# Minibinder changes against a Vibrionaceae outer membrane β-barrel protein

A phenylalanine set between aspartates marked the binding site on the target, an outer membrane protein beta-barrel domain-containing protein from Vibrionaceae. All structures and binding effects described here came from computation, not experiment.

Target sequence: MKKALLLTAILSSFASVASAQDFGGFYLGAGLGTTDFDDGGLIDDANDYTNNAARLSTDSDGTTLKLIAGYQINRIVGIEAQYTKYGDTDVKALGTKLGTLKHDSFAISANLGYTFDNGLRPFGTIGLGSISYEEKGTGEAQGFDFDDNGGALRAGLGLEYAPASFNGFAIRAGYEADFYVMEVGIEDYSQSVGSFYIGSTYKF

Starting binder, 81 residues: MYEEAIERIENMKNEDYSPVEIFLSFNAALRLAKLMRLRVRADEDGEEGERIRRAIAELEDELEAVLTELRRLKREREARQ

Modelled complex:
């Protein structure tokens, strides 16, 4: 009787050590990155219509903020939700700012990769979400603001590093973008906004 | 107002719009696209339908404000010519 209880305790302890290689768990994190806006040809069309009289351009120098939450199921697959506030994009004519574009998104993605035993994880993301768009007029266009929202496709690639010595912390770097259609009058423009980012997560 | 917004977008290639006129014309085009999308749902029942109809009314007021400014800017441009 006592020998059987001891063997059970030893086997349970060994099983607990074996399960310590479980890559699963919830994680939370944040990131900072660049902002990369692609208007999908809208600016070129505007300049073509006016024979380049306004010399319209966009400039995306703002910092992108990401809030990250997810669940890693195993060393290959996870589910990740993100809120992303992209940095501002300025709309300029003849070098003068006329407005600011603001983008933020919420997306749910599959995180697909492989977590090696040393903690390195190359990964890709693919998901769906919503993107919110705001245009604020400045200068001579002051007071003419606009906002809209729509669905977005999200895709990304990255590298994560979470060795056992980090005690549940991970560092990641990657590129991730939201792809959406902007409706302008009766025309459609396939636009994207993306970020090269660095982030940190903690797995519980 | 919908026909006027479309006409102003199309006239950009035939008239010498100022940079601010071009910007506001695209602002009007964005509002027009959103209005056309919302109007598909204008007859929904309940609180959601009322929210949509209120959003349509507000957006129409905003579009009229943009078009009013565009009319003013056109008069200024023509007076300089």
């Amino acid at each position: 009787m006592k020998k059987a209880l001891l063997l059970t305790a030893i086997l349970s302890s060994f099983a607990s050590v074996a399960s310590a290689q479980d890559f699963g768990g919830f994680y939370l994190g944040a990131g900072l990155g660049t902002t990369d806006f692609d208007d999908g040809g809208l600016i070129d069309d505007a300049n073509d219509y006016t024979n380049n009289a306004a010399r319209l351009s966009t400039d995306s120098d703002g910092t992108t903020l990401k809030l990250i939450a997810g669940y890693q199921i195993n060393r290959i697959v996870g589910i990740e939700a993100q809120y992303t506030k992209y940095g501002d994009t300025d709309v300029k004519a003849l070098g003068t700012k006329l407005g600011t574009l603001k983008h933020d998104s919420f997306a749910i993605s599959a995180n697909l990769g492989y977590t090696f035993d040393n903690g390195l994880r190359p990964f890709g993301t693919i998901g769906l979400g919503s993107i919110s768009y705001e245009e604020k007029g400045t200068g001579e266009a002051q007071g003419f603001d606009f906002d809209d929202n729509g669905g977005a496709l999200r895709a990304g690639l990255g590298l994560e590093y979470a060795p056992a010595s980090f005690n549940g912390f991970a560092i990641r770097a990657g590129y991730e973008a939201d792809f959406y259609v902007m409706e302008v009058g009766i025309e459609d423009y396939s636009q994207s906004v993306g970020s090269f980012y660095i982030g940190s997560t903690y797995k519980f | 107002m919908y026909e006027e917004a479309i006409e102003r977008i199309e006239n950009m290639k035939n008239e010498d719009y100022s940079p601010v006129e071009i910007f506001l014309s695209f602002n009007a085009a964005l509002r027009l696209a959103k209005l056309m999308r919302l109007r598909v749902r204008a007859d929904e029942d309940g609180e959601e339908g009322e929210r949509i109809r209120r959003a349509i009314a507000e957006l129409e007021d905003e579009l009229e404000a943009v078009l009013t400014e565009l009319r003013r800017l056109k008069r200024e441009r023509e007076a300089r010519q």

The binder's second helix supplied most of the interface. Its F23 and F26 lay against largely nonpolar target surfaces, L30, R31 and K34 gathered around that phenylalanine, target F146, and K34 and R37 paired with target acids. Binder helix 1 touched target Y49 and T50, and helix 3 touched target F144. This design was the first lead.

## M12Q/N27Y/K34I

M12Q/N27Y/K34I was predicted to be a large setback. In the current lead, M12 rested on target Y49 and T50, N27 hydrogen-bonded to the backbone of target F144, and K34 formed a salt bridge with target D147. Isoleucine could not supply that charge, but the variant had no reliable pose, and the three effects could not be separated.

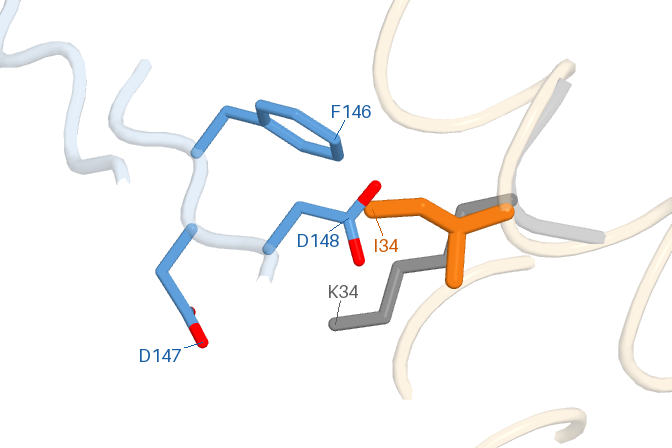
K34I overlaid on the lead's pose, with the old side chain gray, the new one orange and target F146, D147 and D148 blue. Here and below, any dashes link polar atoms that lie close in one sampled model; the text counts only contacts that most of the models share.

## F23L

Introducing F23L lowered predicted binding. F23, on helix 2, had spread across target V91, L98, G99, E135, G137 and A141. Leucine's contacts were uncertain, but a flat ring plausibly covered this glycine-containing strand surface better than a smaller, branched side chain could.

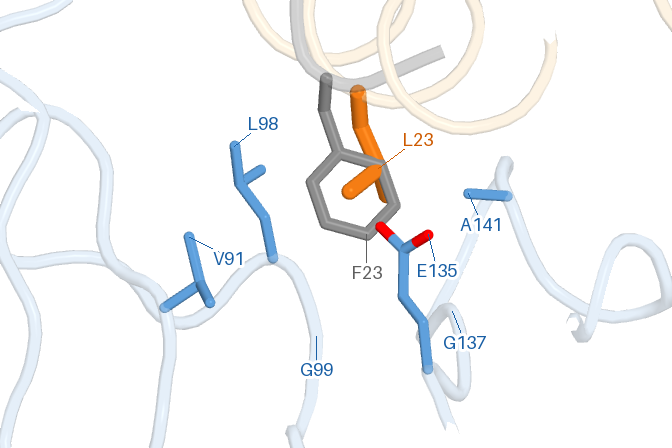
F23L beside target V91, L98, G99, E135, G137 and A141.

## F23V/R31Y/R37N

On this prediction, F23V/R31Y/R37N made binding much weaker. It shrank the F23 ring to valine, replaced an arginine that hydrogen-bonded to the backbone of target D145, and removed the charge that paired with target D148 and E183. No dependable complex emerged, and any of these changes could have contributed.

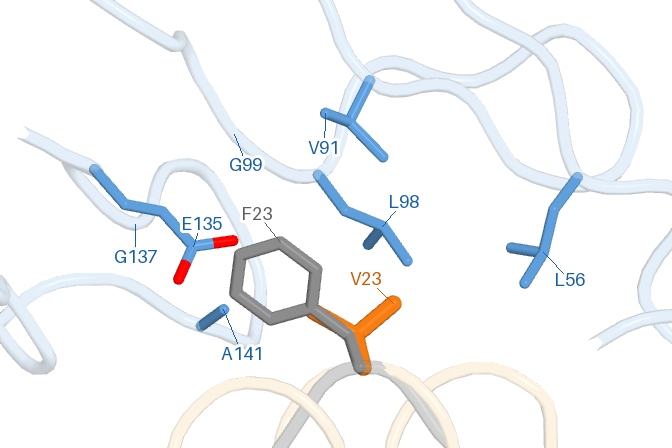
F23V overlaid on the lead's pose, near target L56, V91, L98 and E135.

## L24F/F26D/K34M

In the L24F/F26D/K34M variant, modelled binding was far weaker than in the current lead. L24 had touched target F144, while F26 had sat against target L42, A46 and V184. The new arrangement was unresolved, but aspartate in that nonpolar patch probably carried a desolvation cost, and methionine gave up the K34 salt bridge.

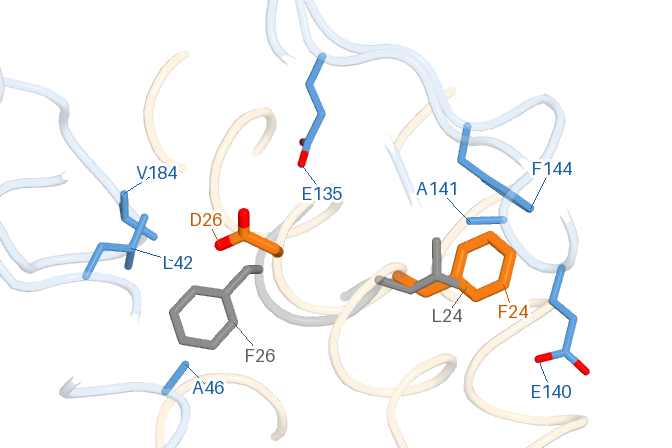
F26D and L24F overlaid on the lead's pose, near target L42, A46, F144 and V184.

## I22F

Computed binding after I22F was about unchanged, and the change was not kept. Isoleucine, early in helix 2, had touched target T50, and the ring also reached target A53, A54 and L94. Elsewhere, binder F26 traded target L42 for L56, and binder A29 lost its contact with target V184 and its backbone hydrogen bond to G185. Gains and losses appeared to cancel.

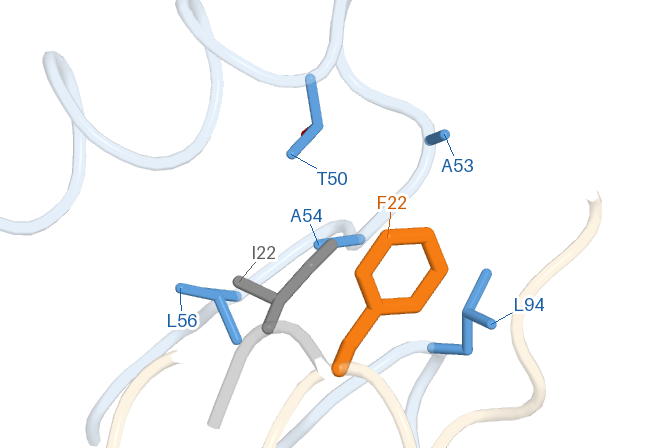
I22F among target T50, A53, A54, L56 and L94.

## M12N/L30V/E69V

The M12N/L30V/E69V variant, set against the current lead, was a far weaker predicted binder. L30 had lain against target F146, M182 and V184, M12 against target Y49 and T50, and E69, on helix 3, against target F144. Shorter side chains may have fallen short of these surfaces, though the variant could not be placed with confidence.

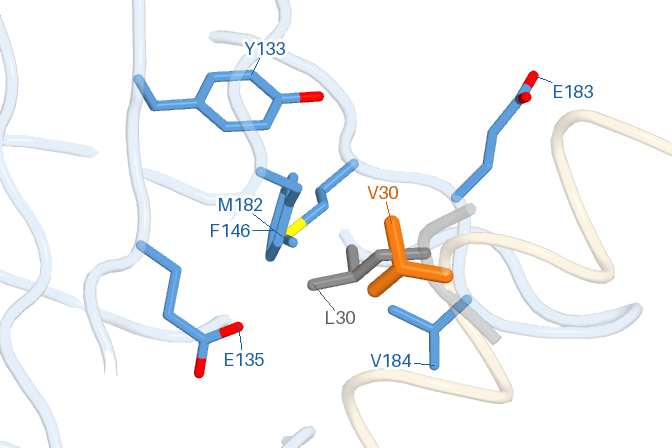
L30V near target Y133, E135, F146, M182 and V184.

## K34M

K34M alone was a large computed setback. The lysine had lain along target F146 and D148 while engaging both the backbone and the carboxylate of target D147. Methionine offered similar length with neither charge nor a hydrogen-bond donor. Although its pose was uncertain, the result suggested that nonpolar contact was not enough here.

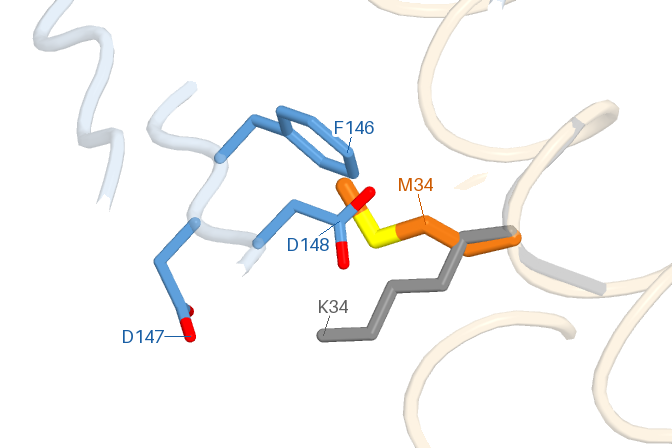
K34M overlaid on the lead's pose, beside target F146, D147 and D148.

## K34Q

Introducing K34Q sharply lowered predicted binding and left no trustworthy pose. Glutamine could donate hydrogen bonds but could not form a salt bridge with target D147. Together with K34M, this pointed to positive charge as the likely requirement at binder position 34.

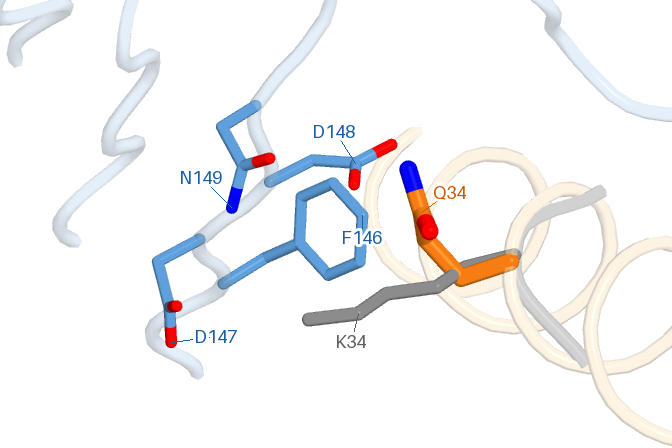
K34Q overlaid on the lead's pose, beside target F146, D147, D148 and N149.

## L30K

On this prediction, L30K made binding stronger, and the variant became the current lead. In the middle of helix 2, lysine kept leucine's contacts with target F146, M182 and V184, and added a hydrogen bond to target Y133 and a salt bridge with E135. Its methylene chain apparently did leucine's job while its amine reached polar partners bordering the patch. Binder F23 lost touch with target G137.

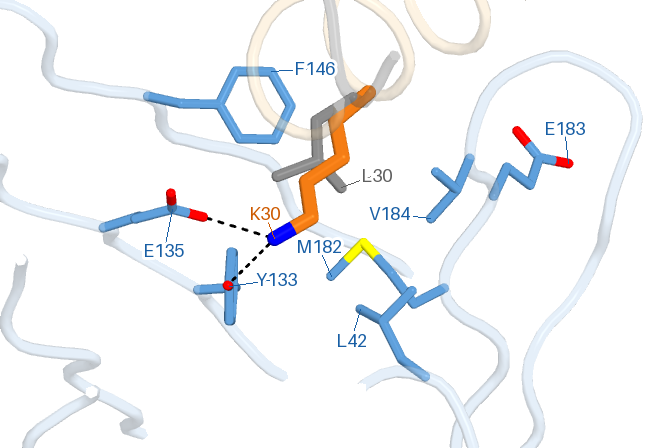
L30K among target Y133, E135, F146, M182 and V184.

## K13Q/R31K/A79R

In the K13Q/R31K/A79R variant, modelled binding was stronger than in the current lead, and all three changes were carried forward. Q13 still touched target Y49, K31 kept arginine's contacts with target F146 and the D145 backbone, and position 79 on helix 3 made no lasting contact either way.

The new contacts arose elsewhere: binder N27 gained hydrogen bonds to target E135 and the D145 backbone, and binder F23 regained target G137. Helix 2 may have seated better, but no single change could be credited.

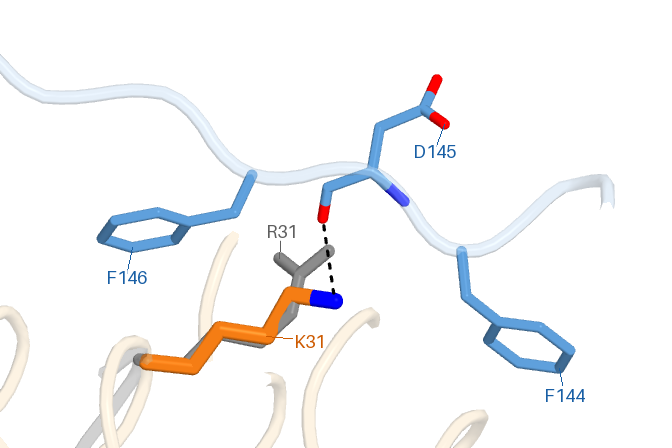
R31K beside target F144, D145 and F146.

## R37N/E62D/E69L

Computed binding after R37N/E62D/E69L was reduced. Asparagine replaced the R37 salt bridges to target D148 and E183 with a hydrogen bond to E183. On helix 3, D62 lost a glancing contact with target D145, while L69 stayed against target F144. The lost charge pairing seemed the likeliest cause, though it was not isolated.

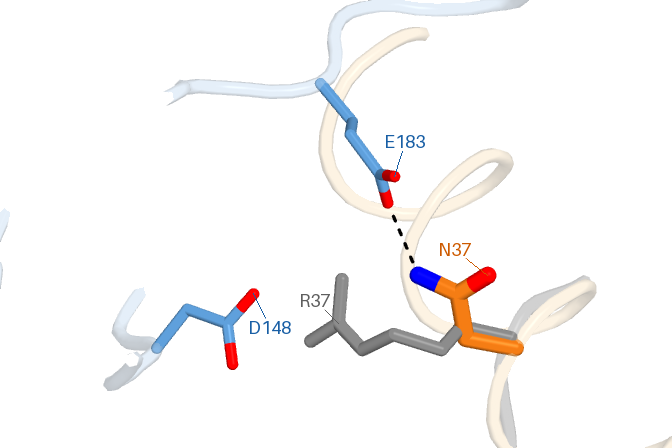
R37N beside target D148 and E183.

## V20E/K31I/R37I

The V20E/K31I/R37I variant, set against the current lead, was predicted to bind far more weakly. V20 had touched target E140 and A141, so glutamate there risked repulsion. The isoleucines removed the groups that had bonded to the target's D145 backbone and to its D148 and E183. A poorer charge match with this acidic surface was plausible, but there was no reliable structure to confirm it.

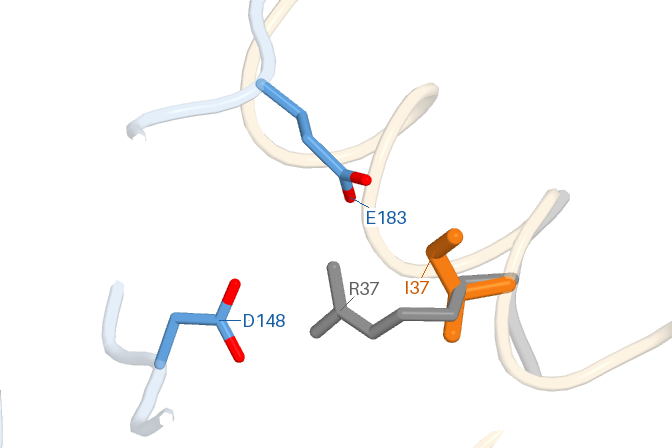
R37I overlaid on the lead's pose, beside target D148 and E183.

## M12L/A33G/R37N

M12L/A33G/R37N was a predicted setback. L12 kept methionine's contact with target Y49, but G33 only grazed target E183 and G185, where alanine had fitted against both and V184. N37 again exchanged salt bridges for a hydrogen bond, and binder N27 lost its bond to target E135. Lost charge, looser packing and glycine's low helix propensity could each have mattered.

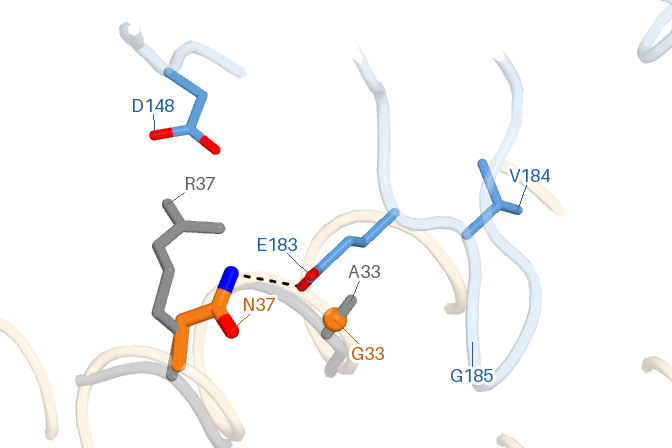
A33G and R37N near target D148, E183, V184 and G185.

## I22M/F26V/A33T

Introducing I22M/F26V/A33T left predicted binding about the same, so the current lead stayed. V26 kept only target L42, giving up the ring's contacts with A46, Y49 and V184. However, M22 now reached target A46 and Y49 as well as T50, and T33 hydrogen-bonded to the backbone of target G185. These gains may have compensated for the missing ring.

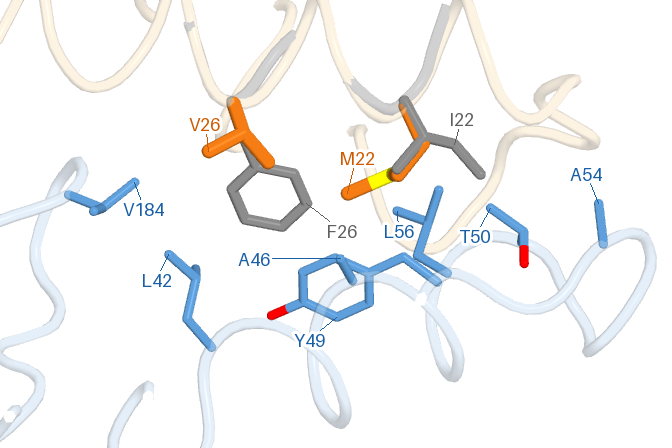
I22M and F26V near target L42, A46, Y49, T50 and V184.

## Y17R/K34A/E69V

On this prediction, Y17R/K34A/E69V made binding much weaker, with no settled pose. Y17, in a binder loop, had only brushed target T50, and E69 had rested on target F144. Alanine removed the lysine that paired with target D147, a plausible cause given the single changes at position 34, although the other two changes may have contributed.

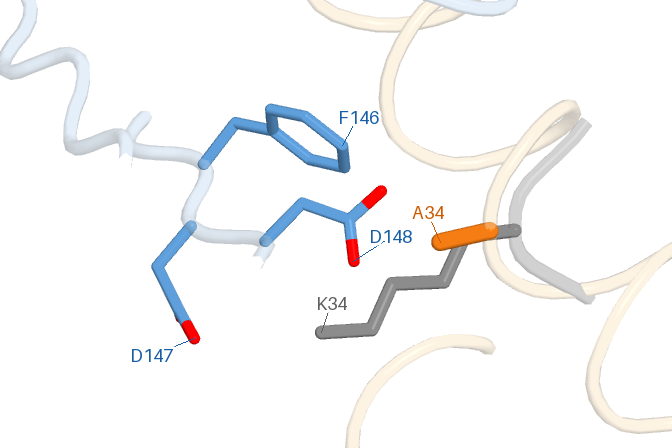
K34A overlaid on the lead's pose, beside target F146, D147 and D148.

## Q13K/D16P/L35I

In the Q13K/D16P/L35I variant, computed binding was stronger than in the current lead, and the changes were kept. The restored K13 touched target Y49 as glutamine had. Neither loop position 16 nor helix 2 position 35 held a steady target contact before or after, and binder F26 lost its contact with target Y49. The contacts did not explain the gain, though proline might have stiffened the loop before helix 2.

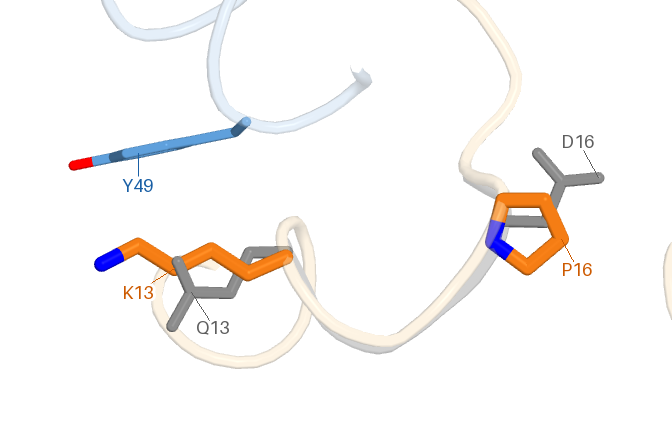
Q13K and D16P with target Y49.

## D16P/L30K/R31K/L35I/A79R

That variant was the best design overall, with far stronger predicted binding than the start and a confidently modelled interface. Because position 13 had reverted, its net changes were D16P/L30K/R31K/L35I/A79R.

Final binder: MYEEAIERIENMKNEPYSPVEIFLSFNAAKKLAKIMRLRVRADEDGEEGERIRRAIAELEDELEAVLTELRRLKRERERRQ

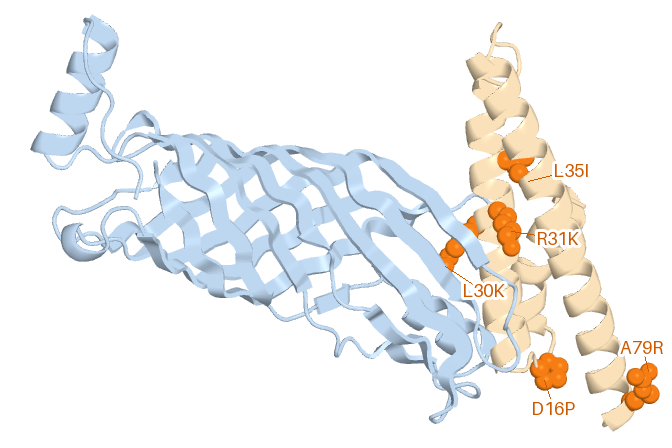
The whole final complex, with the target pale blue, the binder pale orange and side chains that differ from the start as orange spheres.

## What the target wanted from a binder

The predictions favored a helix with nonpolar side chains toward one end and positive ones toward the other. The clearest preferences, each from single changes, were phenylalanine at binder position 23 over target V91, L98 and G99, lysine at 30 reaching past target F146 to Y133 and E135, and lysine at 34 paired with target D147.

Combined changes gave less direct support to R37 against target D148 and E183, and to hydrogen-bond donors at binder positions 27 and 31 along the target's F144 and D145 backbone. Binder positions 22 and 26 accepted other nonpolar residues, with a smaller 26 tolerated in a variant whose other changes added contacts.

The predictions disfavored a neutral residue at binder position 34 and a smaller one at 23. Variants that removed the charge at 37, put an acid at 20 or 26, or put glycine at 33 also fared worse, though always alongside other changes.